Minibinder variants against a bacterial FeS cluster biogenesis domain-containing protein

The binder covered a surface of the target, a bacterial FeS cluster biogenesis domain-containing protein, made up of a lysine-bearing helix, strands with aromatic side chains, and a loop in which hydrophobic residues lay near another lysine. The structures and outcomes described here were all predicted by computation, and none was measured.

Target sequence: MIQISETAAHKIRTLMTKQGIAEGGLRVGVKGGGCSGLSYTFGWEKQARMGDEVFEGPEGAKLFVDKKSLLYLNGTVLDYDTSLISKGFVFNNPNAKTTCGCGSSFGA

Starting binder sequence: SVPRAYMRRLFKRVFRIFKKAEGGGSDEEIEREAEARFNNFIQFIDDQGMEDFVREARAFLAANQ

Here is the predicted structure of the unmutated complex.
Amino acid sequence: MIQISETAAHKIRTLMTKQGIAEGGLRVGVKGGGCSGLSYTFGWEKQARMGDEVFEGPEGAKLFVDKKSLLYLNGTVLDYDTSLISKGFVFNNPNAKTTCGCGSSFGA
Amino acid sequence: SVPRAYMRRLFKRVFRIFKKAEGGGSDEEIEREAEARFNNFIQFIDDQGMEDFVREARAFLAANQ
Repeated sequence: MIQISETAAHKIRTLMTKQGIAEGGLRVGVKGGGCSGLSYTFGWEKQARMGDEVFEGPEGAKLFVDKKSLLYLNGTVLDYDTSLISKGFVFNNPNAKTTCGCGSSFGA
Repeated sequence: SVPRAYMRRLFKRVFRIFKKAEGGGSDEEIEREAEARFNNFIQFIDDQGMEDFVREARAFLAANQ
């Protein structure tokens, strides 16, 4: 289960409207790299791919997550950082003990 | 409503200050990173966020003169 904060859900909806995407959601994932060895990825997609898990949040916001990435993202909350040069989607993991200072990578 | 070219210039000015405070690399390395970071930044910001960024960035630049 991945939860979506109200702030992140609102940003998903407003960004989809700006992009002209009437249906779909935010694809989220995990790839190797970043300062702690793993990093998050984000993108827009109109529909889930075969084998995806789909999570819904406030305002009907949707996340599409592949099965591999879900192993890392399960139990996290998608949020939106509003700091000056780091504005963007982030994941909060209440069980994580380490993050790097940029907020876009993590150590499990 | 905020022109992309203006956002790019403003973002890069702020980014350069952050990088130099961190003991950043050469001017060329900083500029390459600034371009890449801007391209990612602009993909995930809505009109309200752009207006907020302009206000916050201008305040930041004034404080760091």

The starting binder had 65 residues and three helices. Its Phe11, Val14, Phe18, Phe41, Phe53 and Phe60 gathered around the target loop carrying Leu84, Ile85 and Lys87, and its Glu56 paired with that lysine. Binder Phe44 reached the target's strands, while binder Asp46 and Asp47 met the target's helix. Each design was made from, and compared with, the best one so far, called the incumbent.

1. The first design combined F11L, F18I, F44T and A57W, and predicted binding was weaker. Binder Phe11 and Phe18 had rested against target Ile85, Ala57 had grazed target Leu84, and Phe44 had nestled among target Phe42, Trp44 and Phe89. The variant could not be placed reliably on the target. Lost aromatic packing was a plausible cause, though no single mutation could be blamed.

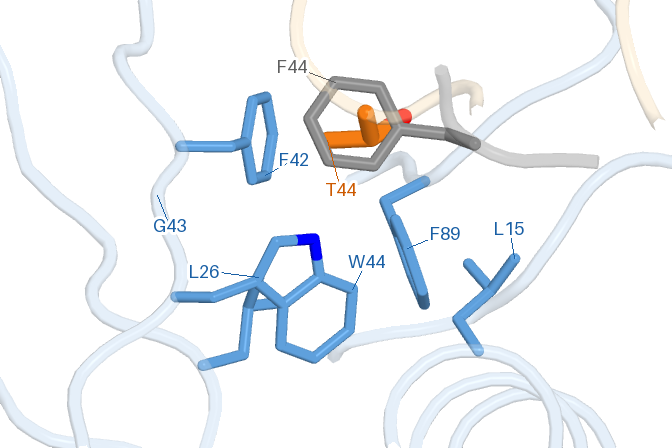
F44T near target Phe42, Trp44 and Phe89, with the old side chain in gray, the new one in orange and target residues in blue. Only one of the repeated predictions is pictured each time, with dashes for its possible hydrogen bonds; the text counts only contacts that most of the models share.

2. With F41K, in the second helix, predicted binding stayed about the same. The phenylalanine had leaned on target Lys87, whereas the lysine hydrogen-bonded to that residue's backbone. Binder Arg37 and Ile45 gained contacts with target Cys102 and Lys87, respectively, but binder Glu56 lost its salt bridge. Gains and losses may have cancelled, and the start remained the incumbent.

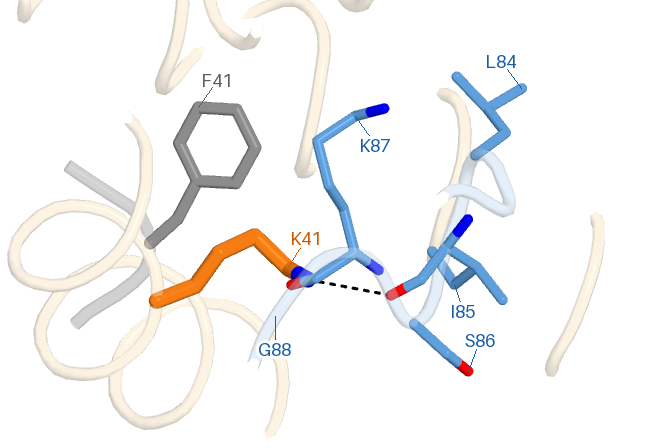
F41K beside the target stretch from Leu84 to Gly88.

3. Together, I45V, E56I, A57L and F60S were computed to be unfavorable. Binder Ile45 and Ala57 had made only glancing contacts, but Glu56 had formed a salt bridge with target Lys87 and Phe60 had covered target Leu84. No dependable model of the new complex emerged. Removing both a charge pair and a large hydrophobic side chain from the third helix may have accounted for the result.

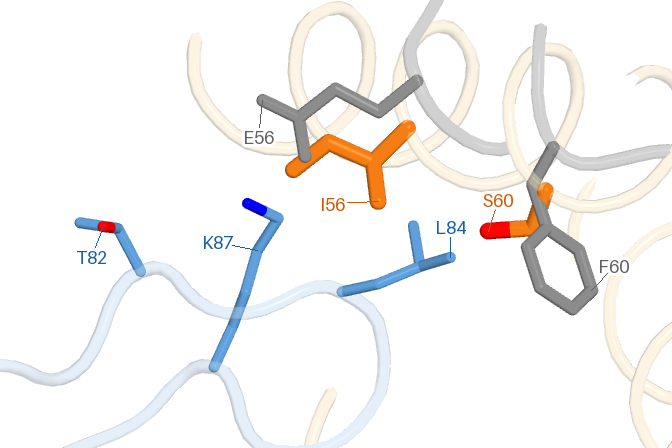
E56I and F60S with target Thr82, Leu84 and Lys87, the variant overlaid on the earlier design's pose.

4. The modelled interaction got weaker with G49Y. Binder Gly49, early in the third helix, had lain just within reach of target Lys11 and Lys87, and the variant's position on the target was uncertain. A tyrosine ring may have been too bulky for that gap, or the backbone may have needed glycine's flexibility.

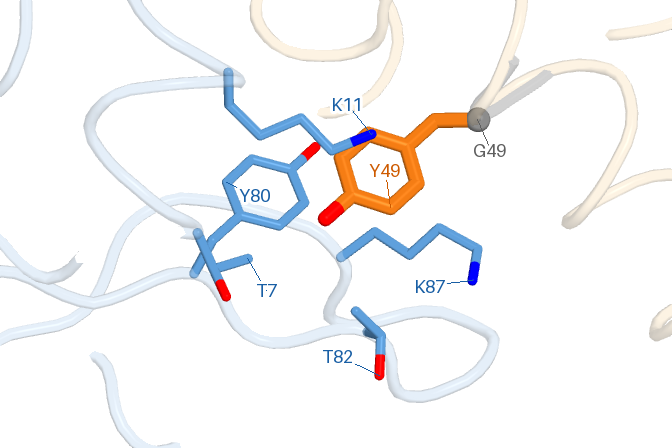
G49Y superimposed on the earlier design's pose, near target Lys11, Tyr80 and Lys87.

5. F60I, toward the end of the third helix, made predicted binding weaker. The ring of binder Phe60 had lain against target Leu84, and without it the complex was not modelled with confidence. Isoleucine is also hydrophobic, so the result suggested that the reach or flat shape of phenylalanine mattered here.

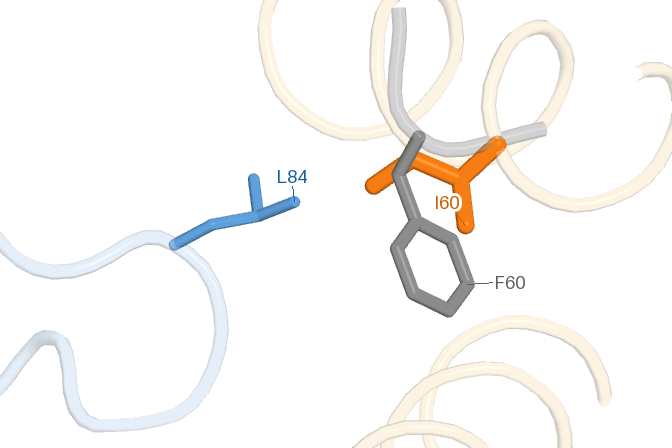
F60I next to target Leu84.

6. In the same helix, F53W was computed to be unfavorable. Binder Phe53 had contacted both Leu84 and Lys87 of the target, but the tryptophan variant had no well-defined placement. Aromatic character alone was apparently not enough, and the larger ring system may have fitted poorly against the loop.

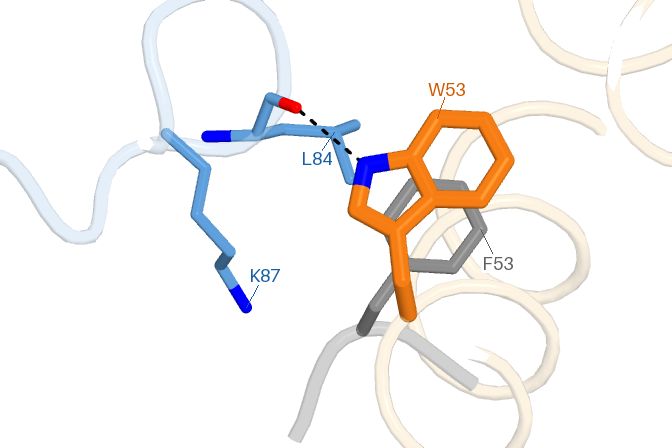
F53W with target Leu84 and Lys87.

7. With F41M, predicted binding was much stronger, and this design became the incumbent. Methionine lay against target Lys87 as phenylalanine had, and binder Arg37 gained a hydrogen bond to target Ser86. A flexible, uncharged side chain may have followed the hydrocarbon stem of Lys87 better than a rigid ring, without bringing in the like charge that lysine had in design 2.

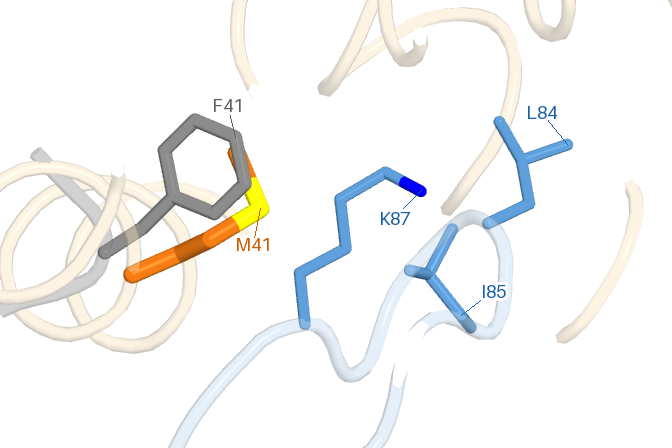
F41M alongside target Leu84, Ile85 and Lys87.

8. The next design carried F11I, V14W, M41D and F53D, and the modelled interaction got far weaker. All four binder positions had made nonpolar contacts within the target patch of Leu84, Ile85 and Lys87. The variant could not be positioned with any certainty. Aspartates at packing positions would be costly to bury, and tryptophan might have crowded the loop, but these effects were not separated.

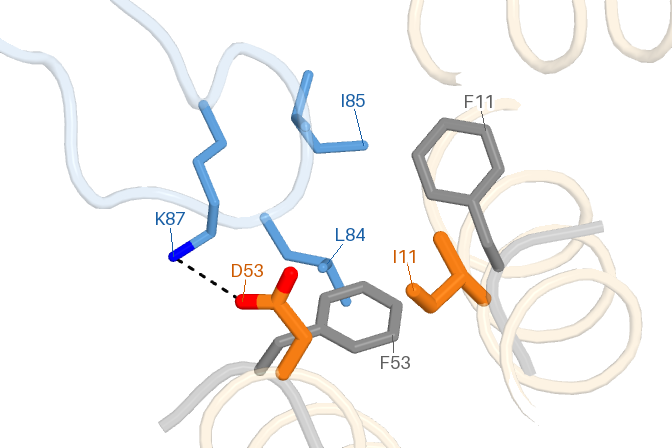
F53D and F11I around target Leu84, Ile85 and Lys87.

9. R4E, near the start of the first helix, was computed to be favorable and joined F41M in the incumbent. Neither the arginine nor the glutamate kept up a contact with the target, so the interface did not explain the gain. Glutamate generally suits the beginning of a helix, which may have helped the binder's own fold.

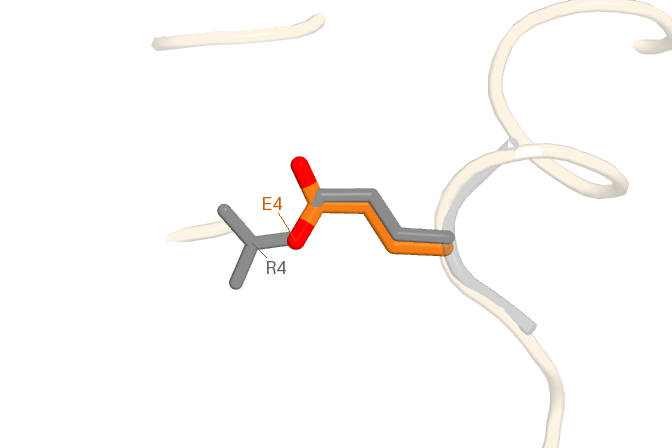
R4E on the binder, with no target residue near enough to be drawn.

10. Predicted binding was stronger after F11Y, F18M, N40K and R58E, and all four were carried forward. Binder Tyr11 kept the ring contact with target Ile85 and added a hydrogen bond to its backbone, while Met18 touched Ile85 as Phe18 had. Binder Lys40 brushed target Ser104, where asparagine had made no lasting contact, and position 58 stayed clear of the target. The new hydrogen bond was a plausible contributor, but no design tested it alone.

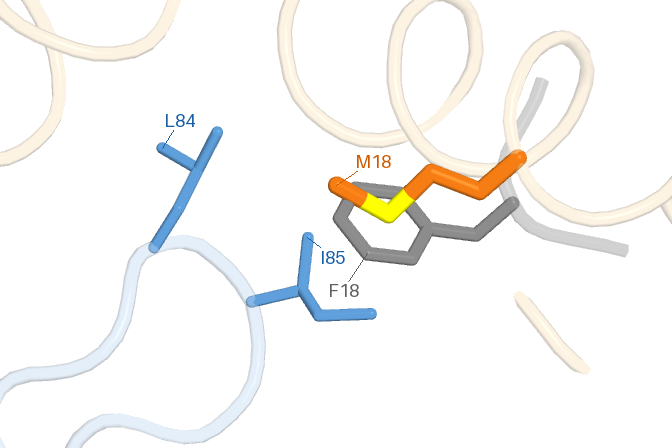
F18M close to target Leu84 and Ile85.

11. The set V14W, F44V, D47W and E56V was computed to be highly unfavorable. In the incumbent, Val14 had met target Leu84, Phe44 had sat against the target's aromatic cluster, and Asp47 and Glu56 had paired with target Lys18 and Lys87. No trustworthy arrangement was found for the variant. Shrinking Phe44 while removing those charge pairs may have loosened several parts of the interface at once.

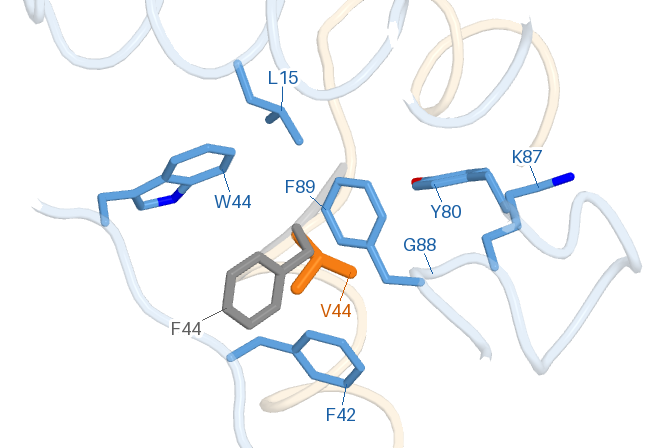
F44V among target Phe42, Trp44, Tyr80 and Phe89, the variant laid over the earlier design's pose.

12. R37M, M41L, D46L and F53Y left predicted binding much weaker. Binder Asp46 had formed a salt bridge with target Lys11 and a hydrogen bond to target Thr14, neither of which a leucine side chain can supply. Binder Arg37 had contacted target Cys102, and Met41 and Phe53 had both adjoined target Lys87. The new complex was too uncertain to interpret, so the loss of Asp46 was only one candidate cause.

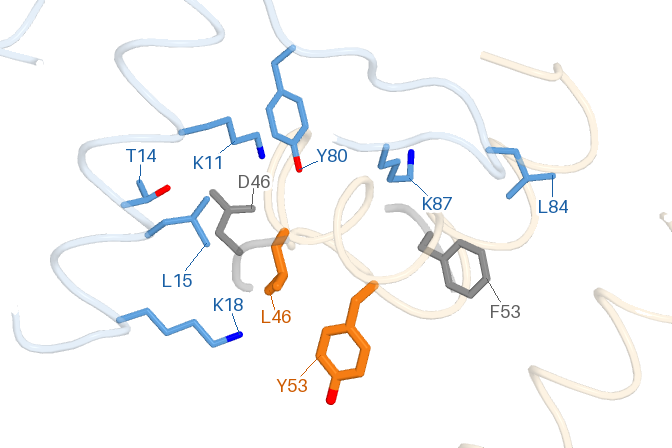
D46L and F53Y placed on the earlier design's pose, with target Lys11, Thr14, Leu84 and Lys87.

13. When E56V was made alone, the modelled interaction got weaker. Valine traded the salt bridge with target Lys87 for nonpolar contact with target Leu84. Binder Asp52 took over the pairing with Lys87, while binder Phe53 lost touch with that lysine. The substitute bridge apparently did not make up for the original, perhaps because Glu56 had also held the lysine near the ring.

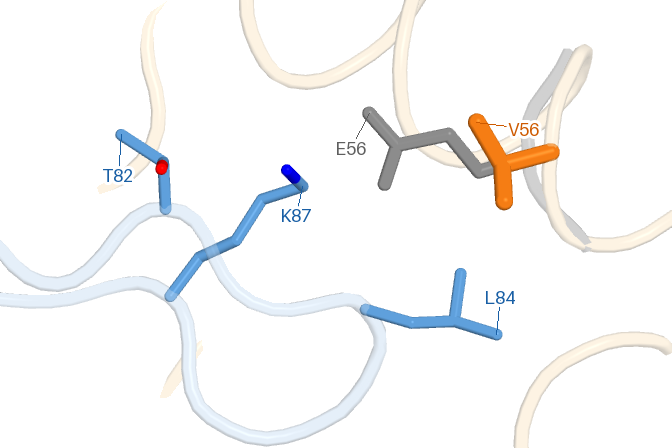
E56V facing target Thr82, Leu84 and Lys87.

14. P3D was computed to be roughly neutral and was not kept. The position lay in the loop ahead of the binder's first helix, and neither proline nor aspartate engaged the target consistently. Unlike the neighboring R4E, this added negative charge brought no evident benefit.

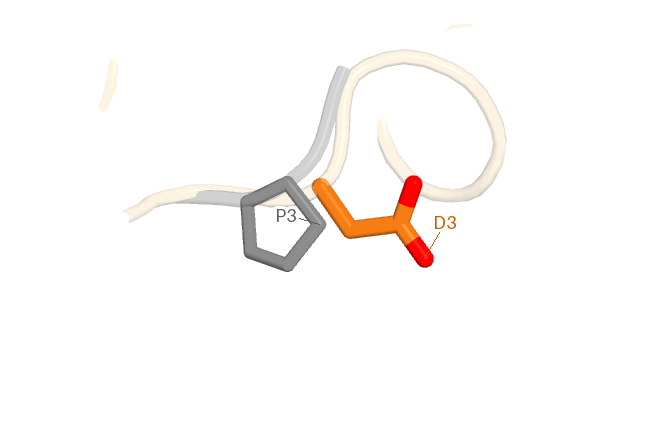
P3D on the binder, with no target residue within drawing range.

15. With E56L, predicted binding was weaker. The salt bridge to target Lys87 disappeared, and leucine only skimmed target Leu84. Taken with the valine in design 13, this suggested that a hydrophobic side chain at binder position 56 was a poor exchange for a charged partner to the lysine.

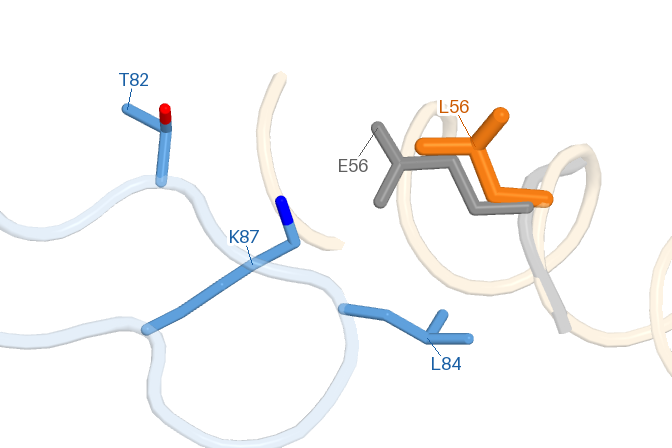
E56L near target Thr82, Leu84 and Lys87.

16. F15L, in the first helix, left the modelled interaction essentially unchanged. In the incumbent, Phe15 had rested against target Ile85, which the smaller leucine scarcely reached. That contact seemed to add little, possibly because binder Tyr11 and Met18 also covered Ile85. The incumbent kept its phenylalanine.

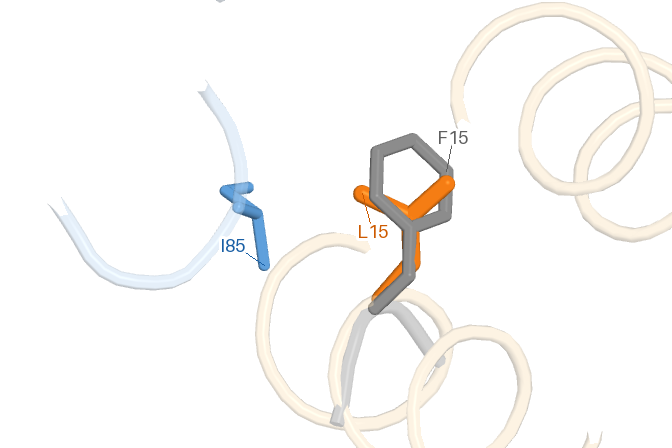
F15L beside target Ile85.

17. Predicted binding was about the same with D47N, so the incumbent stood. Binder Asp47, at the start of the third helix, had formed a salt bridge with target Lys18, and asparagine retained only a faint contact. Salt bridges open to water often contribute little, which may explain why this one was dispensable.

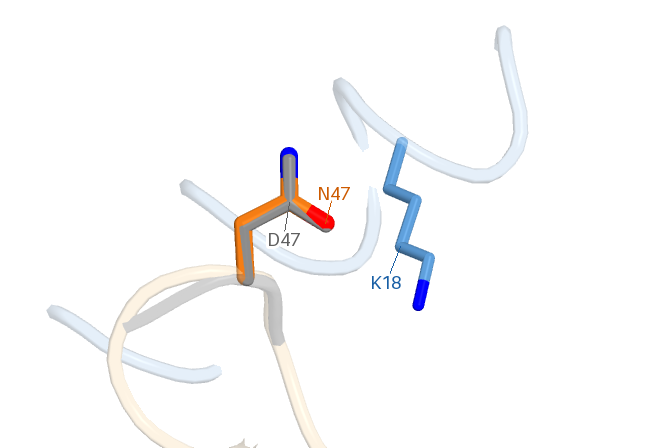
D47N with target Lys18.

18. Under Y11E, F15D, R37K and E56K, the modelled interaction got far weaker. Binder Tyr11 and Phe15 had covered target Ile85, Arg37 had touched target Cys102, and Glu56 had paired with target Lys87. The variant's binding geometry was unresolved. Acids beside a hydrophobic residue and a lysine facing another lysine were both likely liabilities, although their shares could not be told apart.

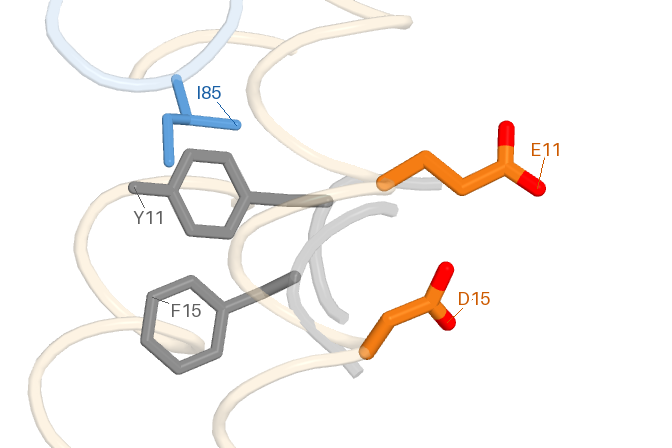
Y11E and F15D near target Ile85, the variant overlaid on the earlier design's pose.

The best overall was design 10, which carried R4E, F11Y, F18M, N40K, F41M and R58E. Its complex was modelled with confidence, and its predicted binding was much stronger than that of the start.

Final binder sequence: SVPEAYMRRLYKRVFRIMKKAEGGGSDEEIEREAEARFNKMIQFIDDQGMEDFVREAEAFLAANQ

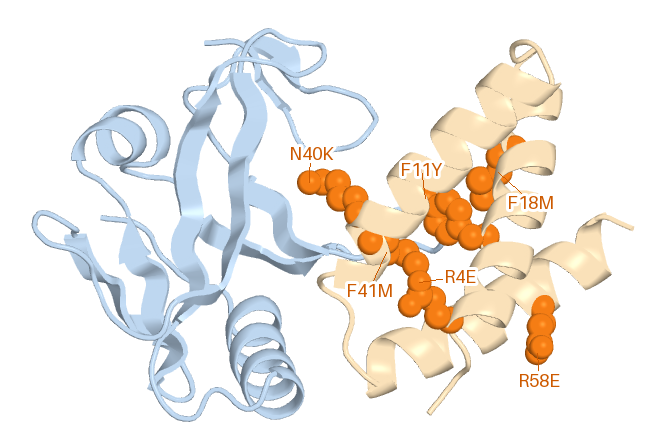
The whole final complex, with the target in pale blue, the binder in pale orange and side chains that differ from the start as orange spheres.

The predictions favored a binder that surrounded target Leu84, Ile85 and Lys87 with well-fitted nonpolar side chains and offered that lysine an acidic partner. Single mutations gave the clearest evidence: the binder did best with methionine at 41, phenylalanine at 53 and 60, glutamate at 56 and glycine at 49. Away from the interface, glutamate was preferred to arginine at 4.

Other preferences rested on contacts and combined mutations, and were less certain. The favored binder had Tyr11, Val14 and Met18 against the target loop, an aromatic Phe44 against target Phe42, Trp44 and Phe89, and an acidic Asp46 at target Lys11 and Thr14. Binder positions 15 and 47 were more forgiving, accepting leucine and asparagine, respectively. The predictions argued against extra bulk at binder positions 49 and 53, a shorter branched side chain at 60, hydrophobic replacements for Glu56 and, more tentatively, acids on the nonpolar face that met the target loop.